# Mutating a minibinder against nucleoside diphosphate kinase B

The target was nucleoside diphosphate kinase B from Percomorphaceae.

Target sequence: MERTFVAVKPDGVQRGLCGEIIKRFEHRGFKLVAAKFLQASEEHMKKHYLDLKDMPFYAGLCKYMSSGPVFAMVWEGQDIVKLTRMMLGETNPAESKPGSIRGDLCINIGRNIIHGSDTLQNAKTEIDLWFKAEEFVNYEQVFKPFLYE

Starting binder sequence: GPSSPDPASMSRAEREALFERWEAGFIAHKERRLQALYRRMREAAAANAANGLGLRLTAEQFERFMAEEEHIFSQYEDVVFELRVWIFQ

Backbone model:
Amino acid sequence: MERTFVAVKPDGVQRGLCGEIIKRFEHRGFKLVAAKFLQASEEHMKKHYLDLKDMPFYAGLCKYMSSGPVFAMVWEGQDIVKLTRMMLGETNPAESKPGSIRGDLCINIGRNIIHGSDTLQNAKTEIDLWFKAEEFVNYEQVFKPFLYE
Amino acid sequence: GPSSPDPASMSRAEREALFERWEAGFIAHKERRLQALYRRMREAAAANAANGLGLRLTAEQFERFMAEEEHIFSQYEDVVFELRVWIFQ
């Protein structure tokens, strides 16, 4: 079982879309294992974007990305990084297919409501950055035999 | 030295020029990272050949390099998006 990091961005939070997004992941059969509602500090965003520290926009981007509320989550399931990226749709909502989160819920290129980890390796990095080990919940999905062979 | 400009204090034309300049610099950054990655892949394959494993990557090496490549492309797309949102909000 793999894990991925998903965050509802400030525009998604303001539009009241956290519940719809959670519903879609639950209906797919993924297991929620951590969640928290927060506004990330500027220092936290500096760690998130550390690869970009030499870019002229780095400090401003980090300040901007720490300026509003985020609903951060960790989900568990088979192939979940790939599957959740497909469920999100394209970064540009206008290119996102109907049925995807962005294709169903977004119009404007400047408002795409959600972030999901791009690779399994980066998911591990993002999970460790956003959550401490004690914040995960260990429980069994009783319907697991109906999702997997 | 670089300063942190405040897009909220800029005209639309100034914001467009800022975004174009920052995007061009970030494309160059992405290209340098990809070129460095492909160089590292060739060096790893050459090292394998020197150690009797053939001129190729192991499955583990390939998976790690491809995940890094995917992240470079995805990060570029996601960050350019966030720059646009920030600058033109």

All structures and binding changes described here were predicted by computation, and none was measured.

## 1. E82N

In the binder's second helix, E82 formed a salt bridge with target K9 and lay against target M65. Its mutation to asparagine was predicted to impair binding. N82 kept M65 and hydrogen-bonded to target Y49, but a neutral amide probably could not replace the charge pairing. The starting design remained the parent.

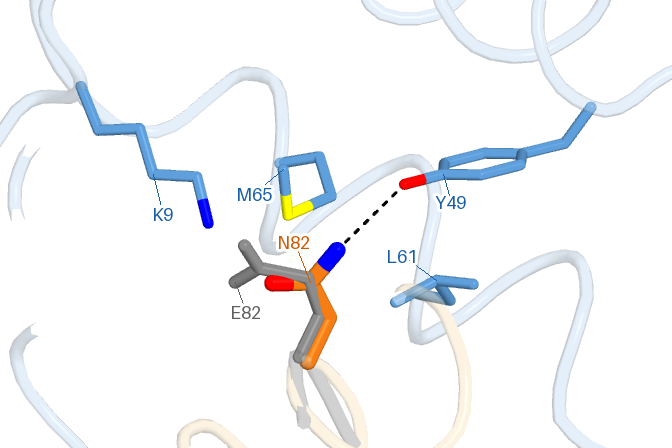
E82N near target K9, Y49 and M65, with the old side chain gray, the new one orange and target residues blue. The close-ups each come from a single predicted structure, whose polar contacts are dashed; the text counts only contacts that most of the models share.

## 2. H71Q

Binder H71, also in helix 2, hydrogen-bonded to target D118 and rested against it and N122. The calculation strongly disfavored H71Q. The mutant could not be docked reliably, suggesting that the flat ring supplied a fit that flexible glutamine lacked.

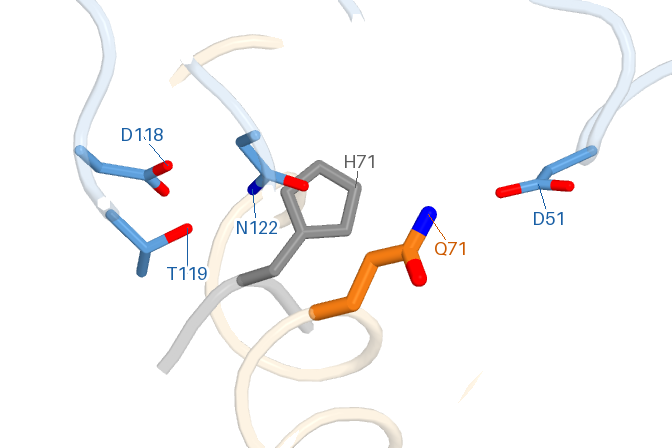
H71Q near target D118, T119 and N122.

## 3. E70P, H71F and E82Y

Binder E70 lay against target T119, H71 engaged target D118 and N122, and E82 paired with target K9. Replacing all three was predicted to impair binding severely, and no dependable complex emerged. Proline can disrupt a helix, phenylalanine lacks histidine's polar atoms, and tyrosine removes the charge, so any could have been responsible.

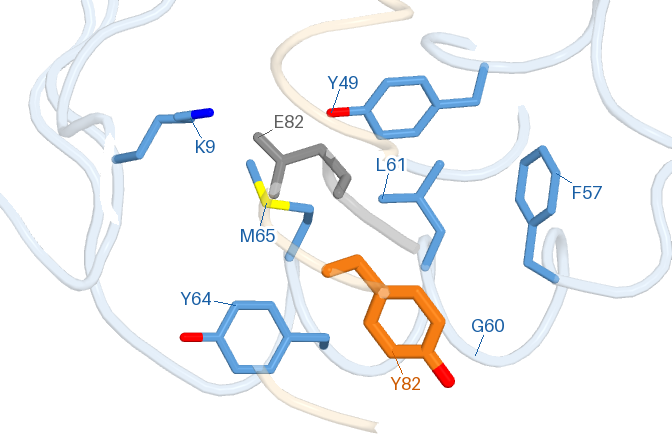
E82Y near target K9, Y49, Y64 and M65.

## 4. S4G

S4, in the binder's N-terminal loop, only grazed target A59. Predicted binding was essentially unchanged by S4G. Glycine made no lasting contact, consistent with a peripheral position, and the parent was retained.

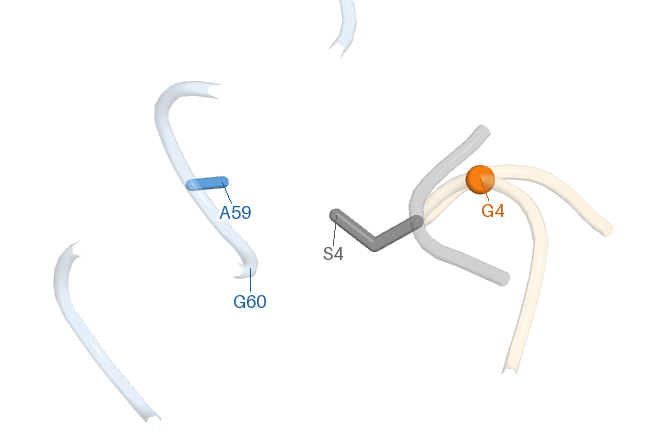
S4G near target A59 and G60.

## 5. D78E

Binder D78, in helix 2, hydrogen-bonded to target T91. The calculation favored lengthening it to glutamate. E78 formed a salt bridge with target R85, the extra methylene apparently bringing a new polar partner within reach. This mutant became the parent.

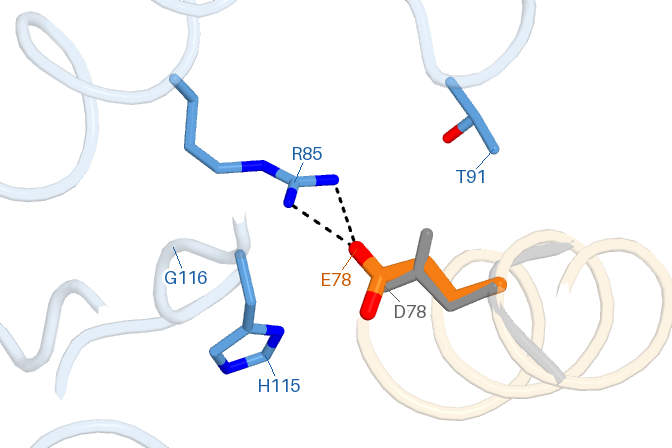
D78E near target R85, T91 and H115.

## 6. V85Q

Near the end of helix 2, binder V85 sat against target Y64 and G110. V85Q made little difference to predicted binding. Glutamine touched the same residues, suggesting that this spot accepted a polar side chain. The mutation was not kept.

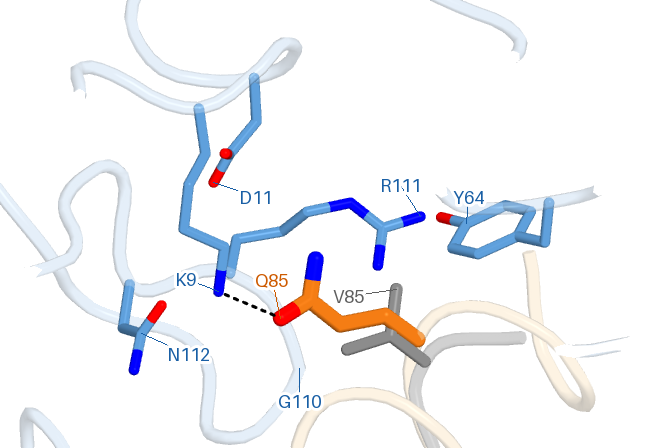
V85Q near target Y64 and G110.

## 7. G1A, E78T and V79A

Binder G1 brushed target P56 and A59, E78 paired with target R85, and V79 nestled against target Y49, L52 and F57. The triple mutant was heavily disfavored by the calculation, with no reliable binding mode. Lost reach at 78 and lost hydrophobic bulk at 79 were both plausible causes.

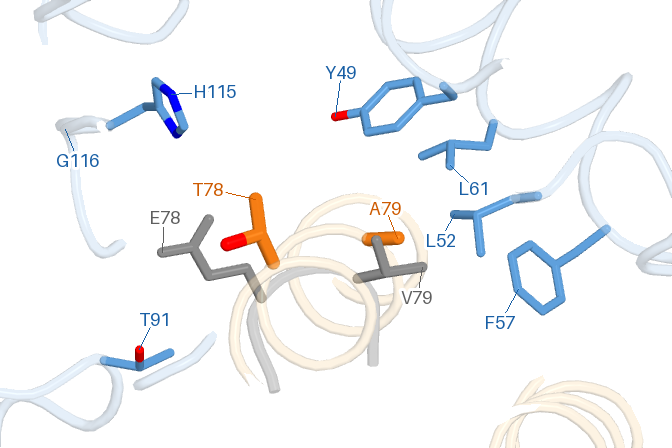
V79A and E78T near target Y49, L52, F57, T91 and H115.

## 8. F26R, V79I and F81L

F26, in the binder's first helix, covered target L52, M55 and F57, adjoining the patch held by binder V79. Binder F81 contacted target T91, I109, G110 and N112. Together, the mutations left predicted binding about level.

The binder shifted, and its R33 lost a salt bridge with target D51. R26 retained only M55, I79 covered L52, M55 and F57, and L81 kept T91 and I109. Isoleucine may have compensated for the missing ring at 26. The parent stood.

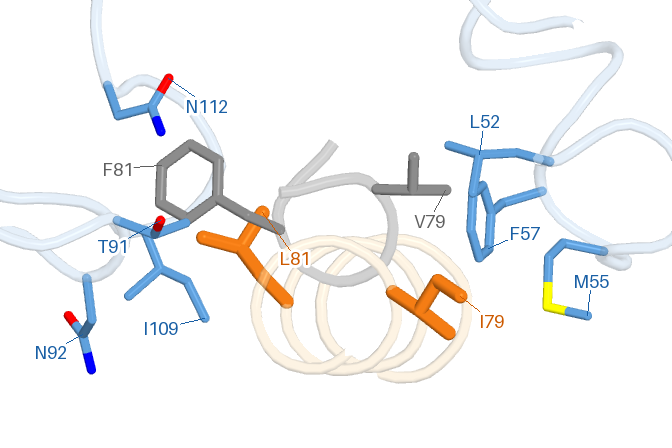
F81L and V79I near target L52, M55, F57, T91 and I109.

## 9. E82Y

This mutation alone replaced the binder glutamate that met target K9 and M65. A large loss of binding was predicted, with no credible docked structure. A bulky neutral ring probably suited the site beside the lysine poorly, which could by itself account for mutant 3.

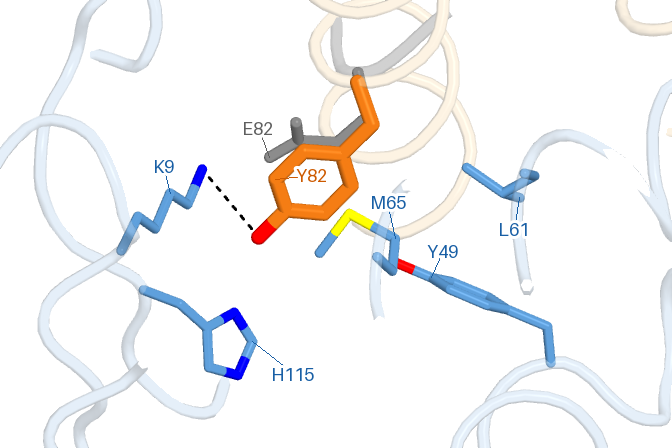
E82Y near target K9, Y49 and M65.

## 10. F26L, Q75R and V85Q

Binder F26 lay on target L52, M55 and F57, and V85 on target Y64 and G110. Between them in sequence, Q75 of helix 2 only skimmed target D51, L52 and D118. The combination was predicted to improve binding and became the parent.

R75 formed a salt bridge with D51 and hydrogen bonds to target H48, including its backbone. L26 kept F57, and Q85 hydrogen-bonded to the G110 backbone. Binder E82 exchanged target K9 for Y49. Arginine's reach and charge offered an attractive explanation, since V85Q alone had been neutral, but Q75R was not isolated.

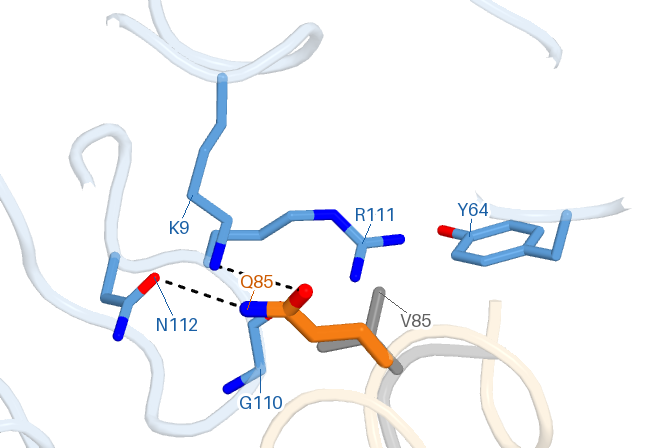
V85Q near target Y64, G110 and R111.

## 11. S9V

Binder S9, in the N-terminal loop, had no persistent target contact. The calculation was indifferent to S9V. Valine likewise stayed clear of the target, and the mutation was dropped.

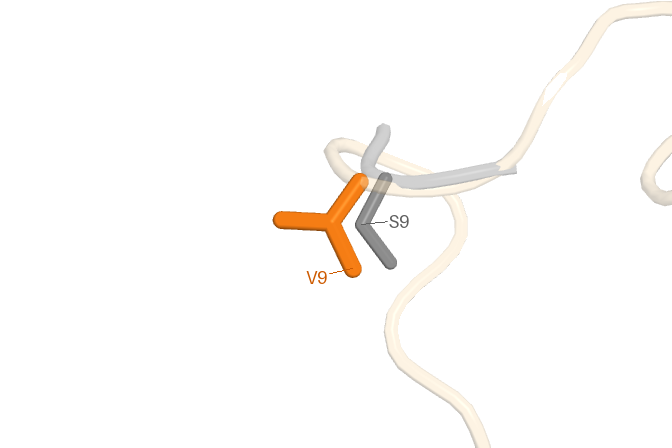
S9V, with no target residue close enough to be drawn.

## 12. E78Q

In the current parent, binder E78 hydrogen-bonded to target H115. Removing its charge with E78Q scarcely altered predicted binding. Q78 preserved the bond, suggesting that length and polarity mattered more here than charge. Glutamate was retained.

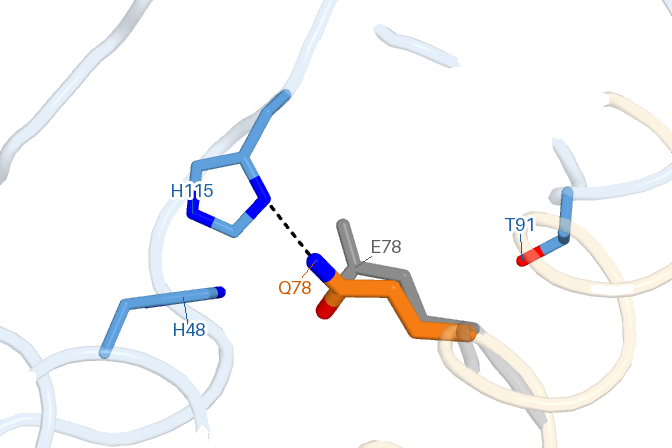
E78Q near target H48, T91 and H115.

## 13. W22F, E70L and Q85N

Binder W22, in helix 1, leaned on target F57, E70 on target T119, and Q85 bonded to the backbone of target G110. The calculation rated the triple mutant about equal to the parent, which was kept. F22 touched target P56 and F57, L70 still met T119, and N85 kept the backbone bond, so each replacement seemed able to fill the old role.

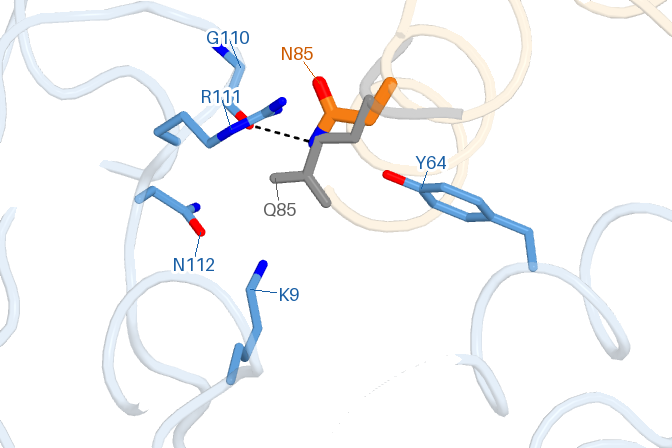
Q85N near target Y64 and G110.

## 14. Q85I

Isoleucine replaced the binder glutamine that hydrogen-bonded to target G110. This was predicted to impair binding. I85 contacted target Y64 and G110 without that bond, while binder S74, R75 and Y76 lost interactions with target R85, H48 and L52, respectively. Valine had earlier matched glutamine without such a bond, so the larger branched side chain may instead have unsettled the helix's placement. The parent was unchanged.

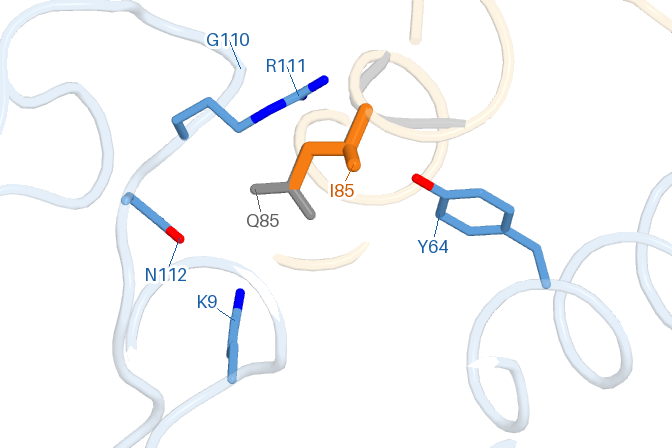
Q85I near target Y64, G110 and R111.

## 15. S4Q, F81K and E82K

Binder S4 grazed target P56, F81 lay against target T91, N92 and I109, and E82 engaged target Y49 and M65. The calculation disfavored this mutant sharply and found no trustworthy complex. Two new lysines near target K9 may have been repelled, although the mutations were not separated.

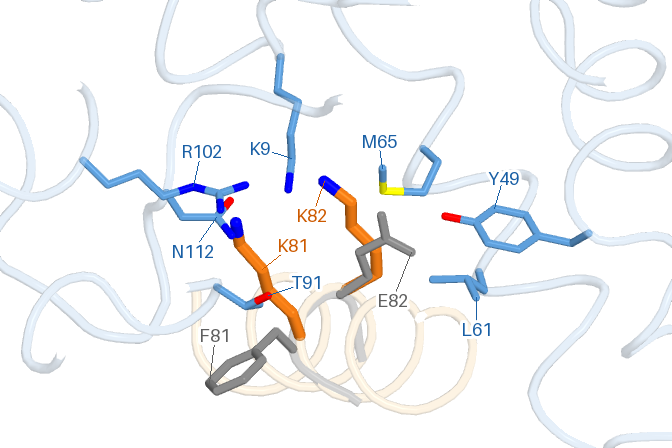
E82K and F81K, overlaid on the parent's pose, near target K9, Y49, M65 and T91.

## 16. Y76H, F81M and R84G

Along helix 2, binder Y76 touched target L52, while F81 and R84 both met target I109. Predicted binding fell steeply with these mutations. M81 still reached I109, along with target T91 and N112, but H76 and G84 made no stable contact, and binder H71 lost target D118 and N122. Lost packing and a helix loosened by glycine may both have contributed.

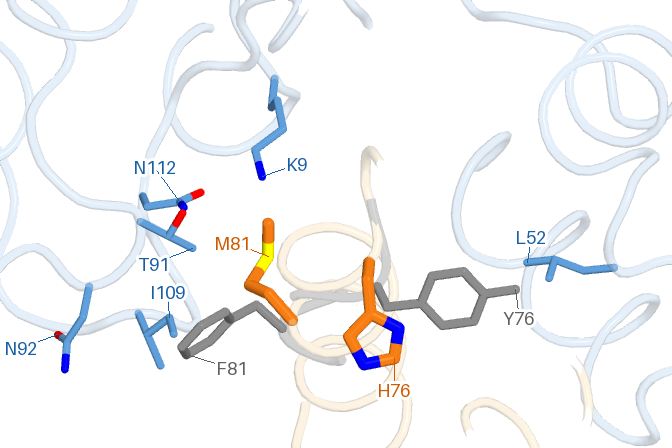
F81M and Y76H near target L52, T91, I109 and N112.

## 17. P2L, F81V and E82D

P2, in the binder's N-terminal loop, had no regular partner. Binder F81 contacted target T91, N92 and I109, and E82 met target Y49 and M65. The calculation favored this mutant, which became the parent.

D82 restored the K9 salt bridge while keeping Y49 and M65. V81 touched only I109, and L2 brushed target A59. Binder F88 gained a backbone hydrogen bond to target R111, though Q85 lost target G110. The two shorter side chains may have let the helix settle better, but no single mutation could be credited.

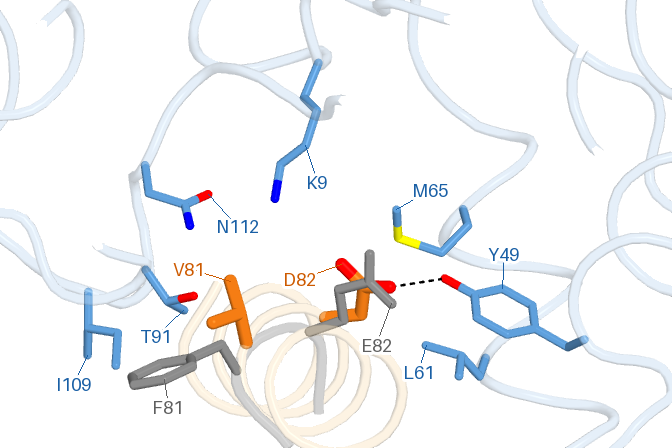
F81V and E82D near target K9, Y49, M65 and I109.

## 18. L26V, E77D and V79S

Binder L26 now only skimmed target L52, M55 and F57. E77 hydrogen-bonded to target T91, and V79 lay on L52 and F57. Shrinking all three was predicted to impair binding, and the parent was kept. V26 touched F57, but D77 lost the hydrogen bond and S79 hardly reached L52. Either retreat could explain the decline.

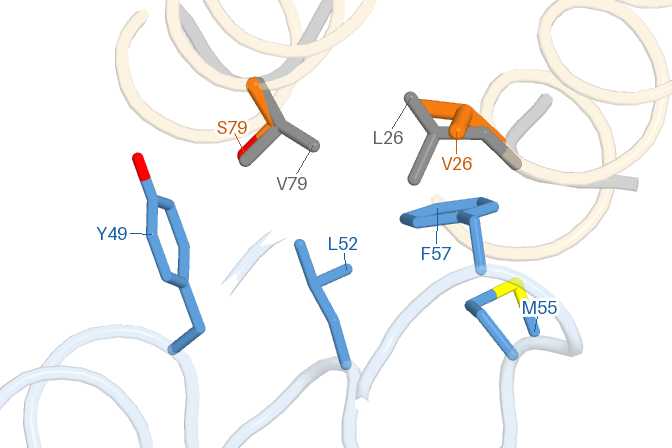
L26V and V79S near target L52, M55 and F57.

## What the predictions favored

The best design was mutant 17, carrying P2L, F26L, Q75R, D78E, F81V, E82D and V85Q. Its interface was modelled with confidence, and its predicted binding far exceeded that of the starting design.

Final binder sequence: GLSSPDPASMSRAEREALFERWEAGLIAHKERRLQALYRRMREAAAANAANGLGLRLTAEQFERFMAEEEHIFSRYEEVVVDLRQWIFQ

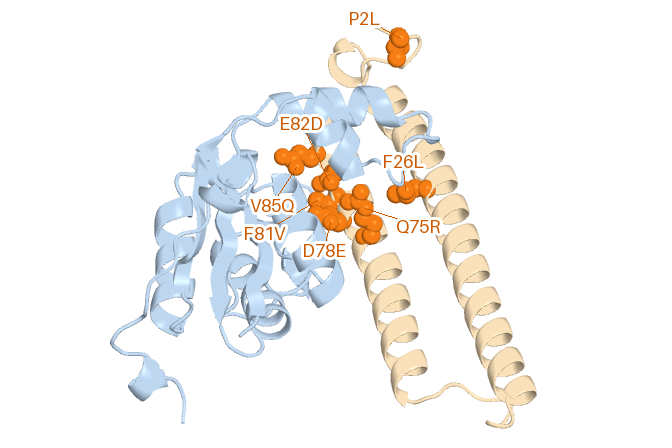
The final complex, with the target pale blue, the binder pale orange and side chains that differ from the start as orange spheres.

Helix 2 carried most of the interface. The predictions favored an acid at binder position 82 beside target K9 and Y49, histidine at 71 against target D118, and a long polar side chain at 78 toward target R85 or H115. Arginine at 75, paired with target D51, arrived in a favored combination. Binder S74 and E77 added hydrogen bonds to target D118 and T91, respectively.

The target's nonpolar surface around L52, F57, L61 and Y64 was covered by binder W22, Y76, V79, L83 and W86, with valine or isoleucine suitable at 79. Position 81 accepted a smaller hydrophobic residue against target I109, while the N-terminal loop seemed to contribute little.

The predictions argued against asparagine or tyrosine at 82, glutamine at 71 and isoleucine at 85. On the weaker evidence of combined mutations, they also discouraged lysines at 81 and 82, alanine or serine at 79, and proline or glycine within helix 2.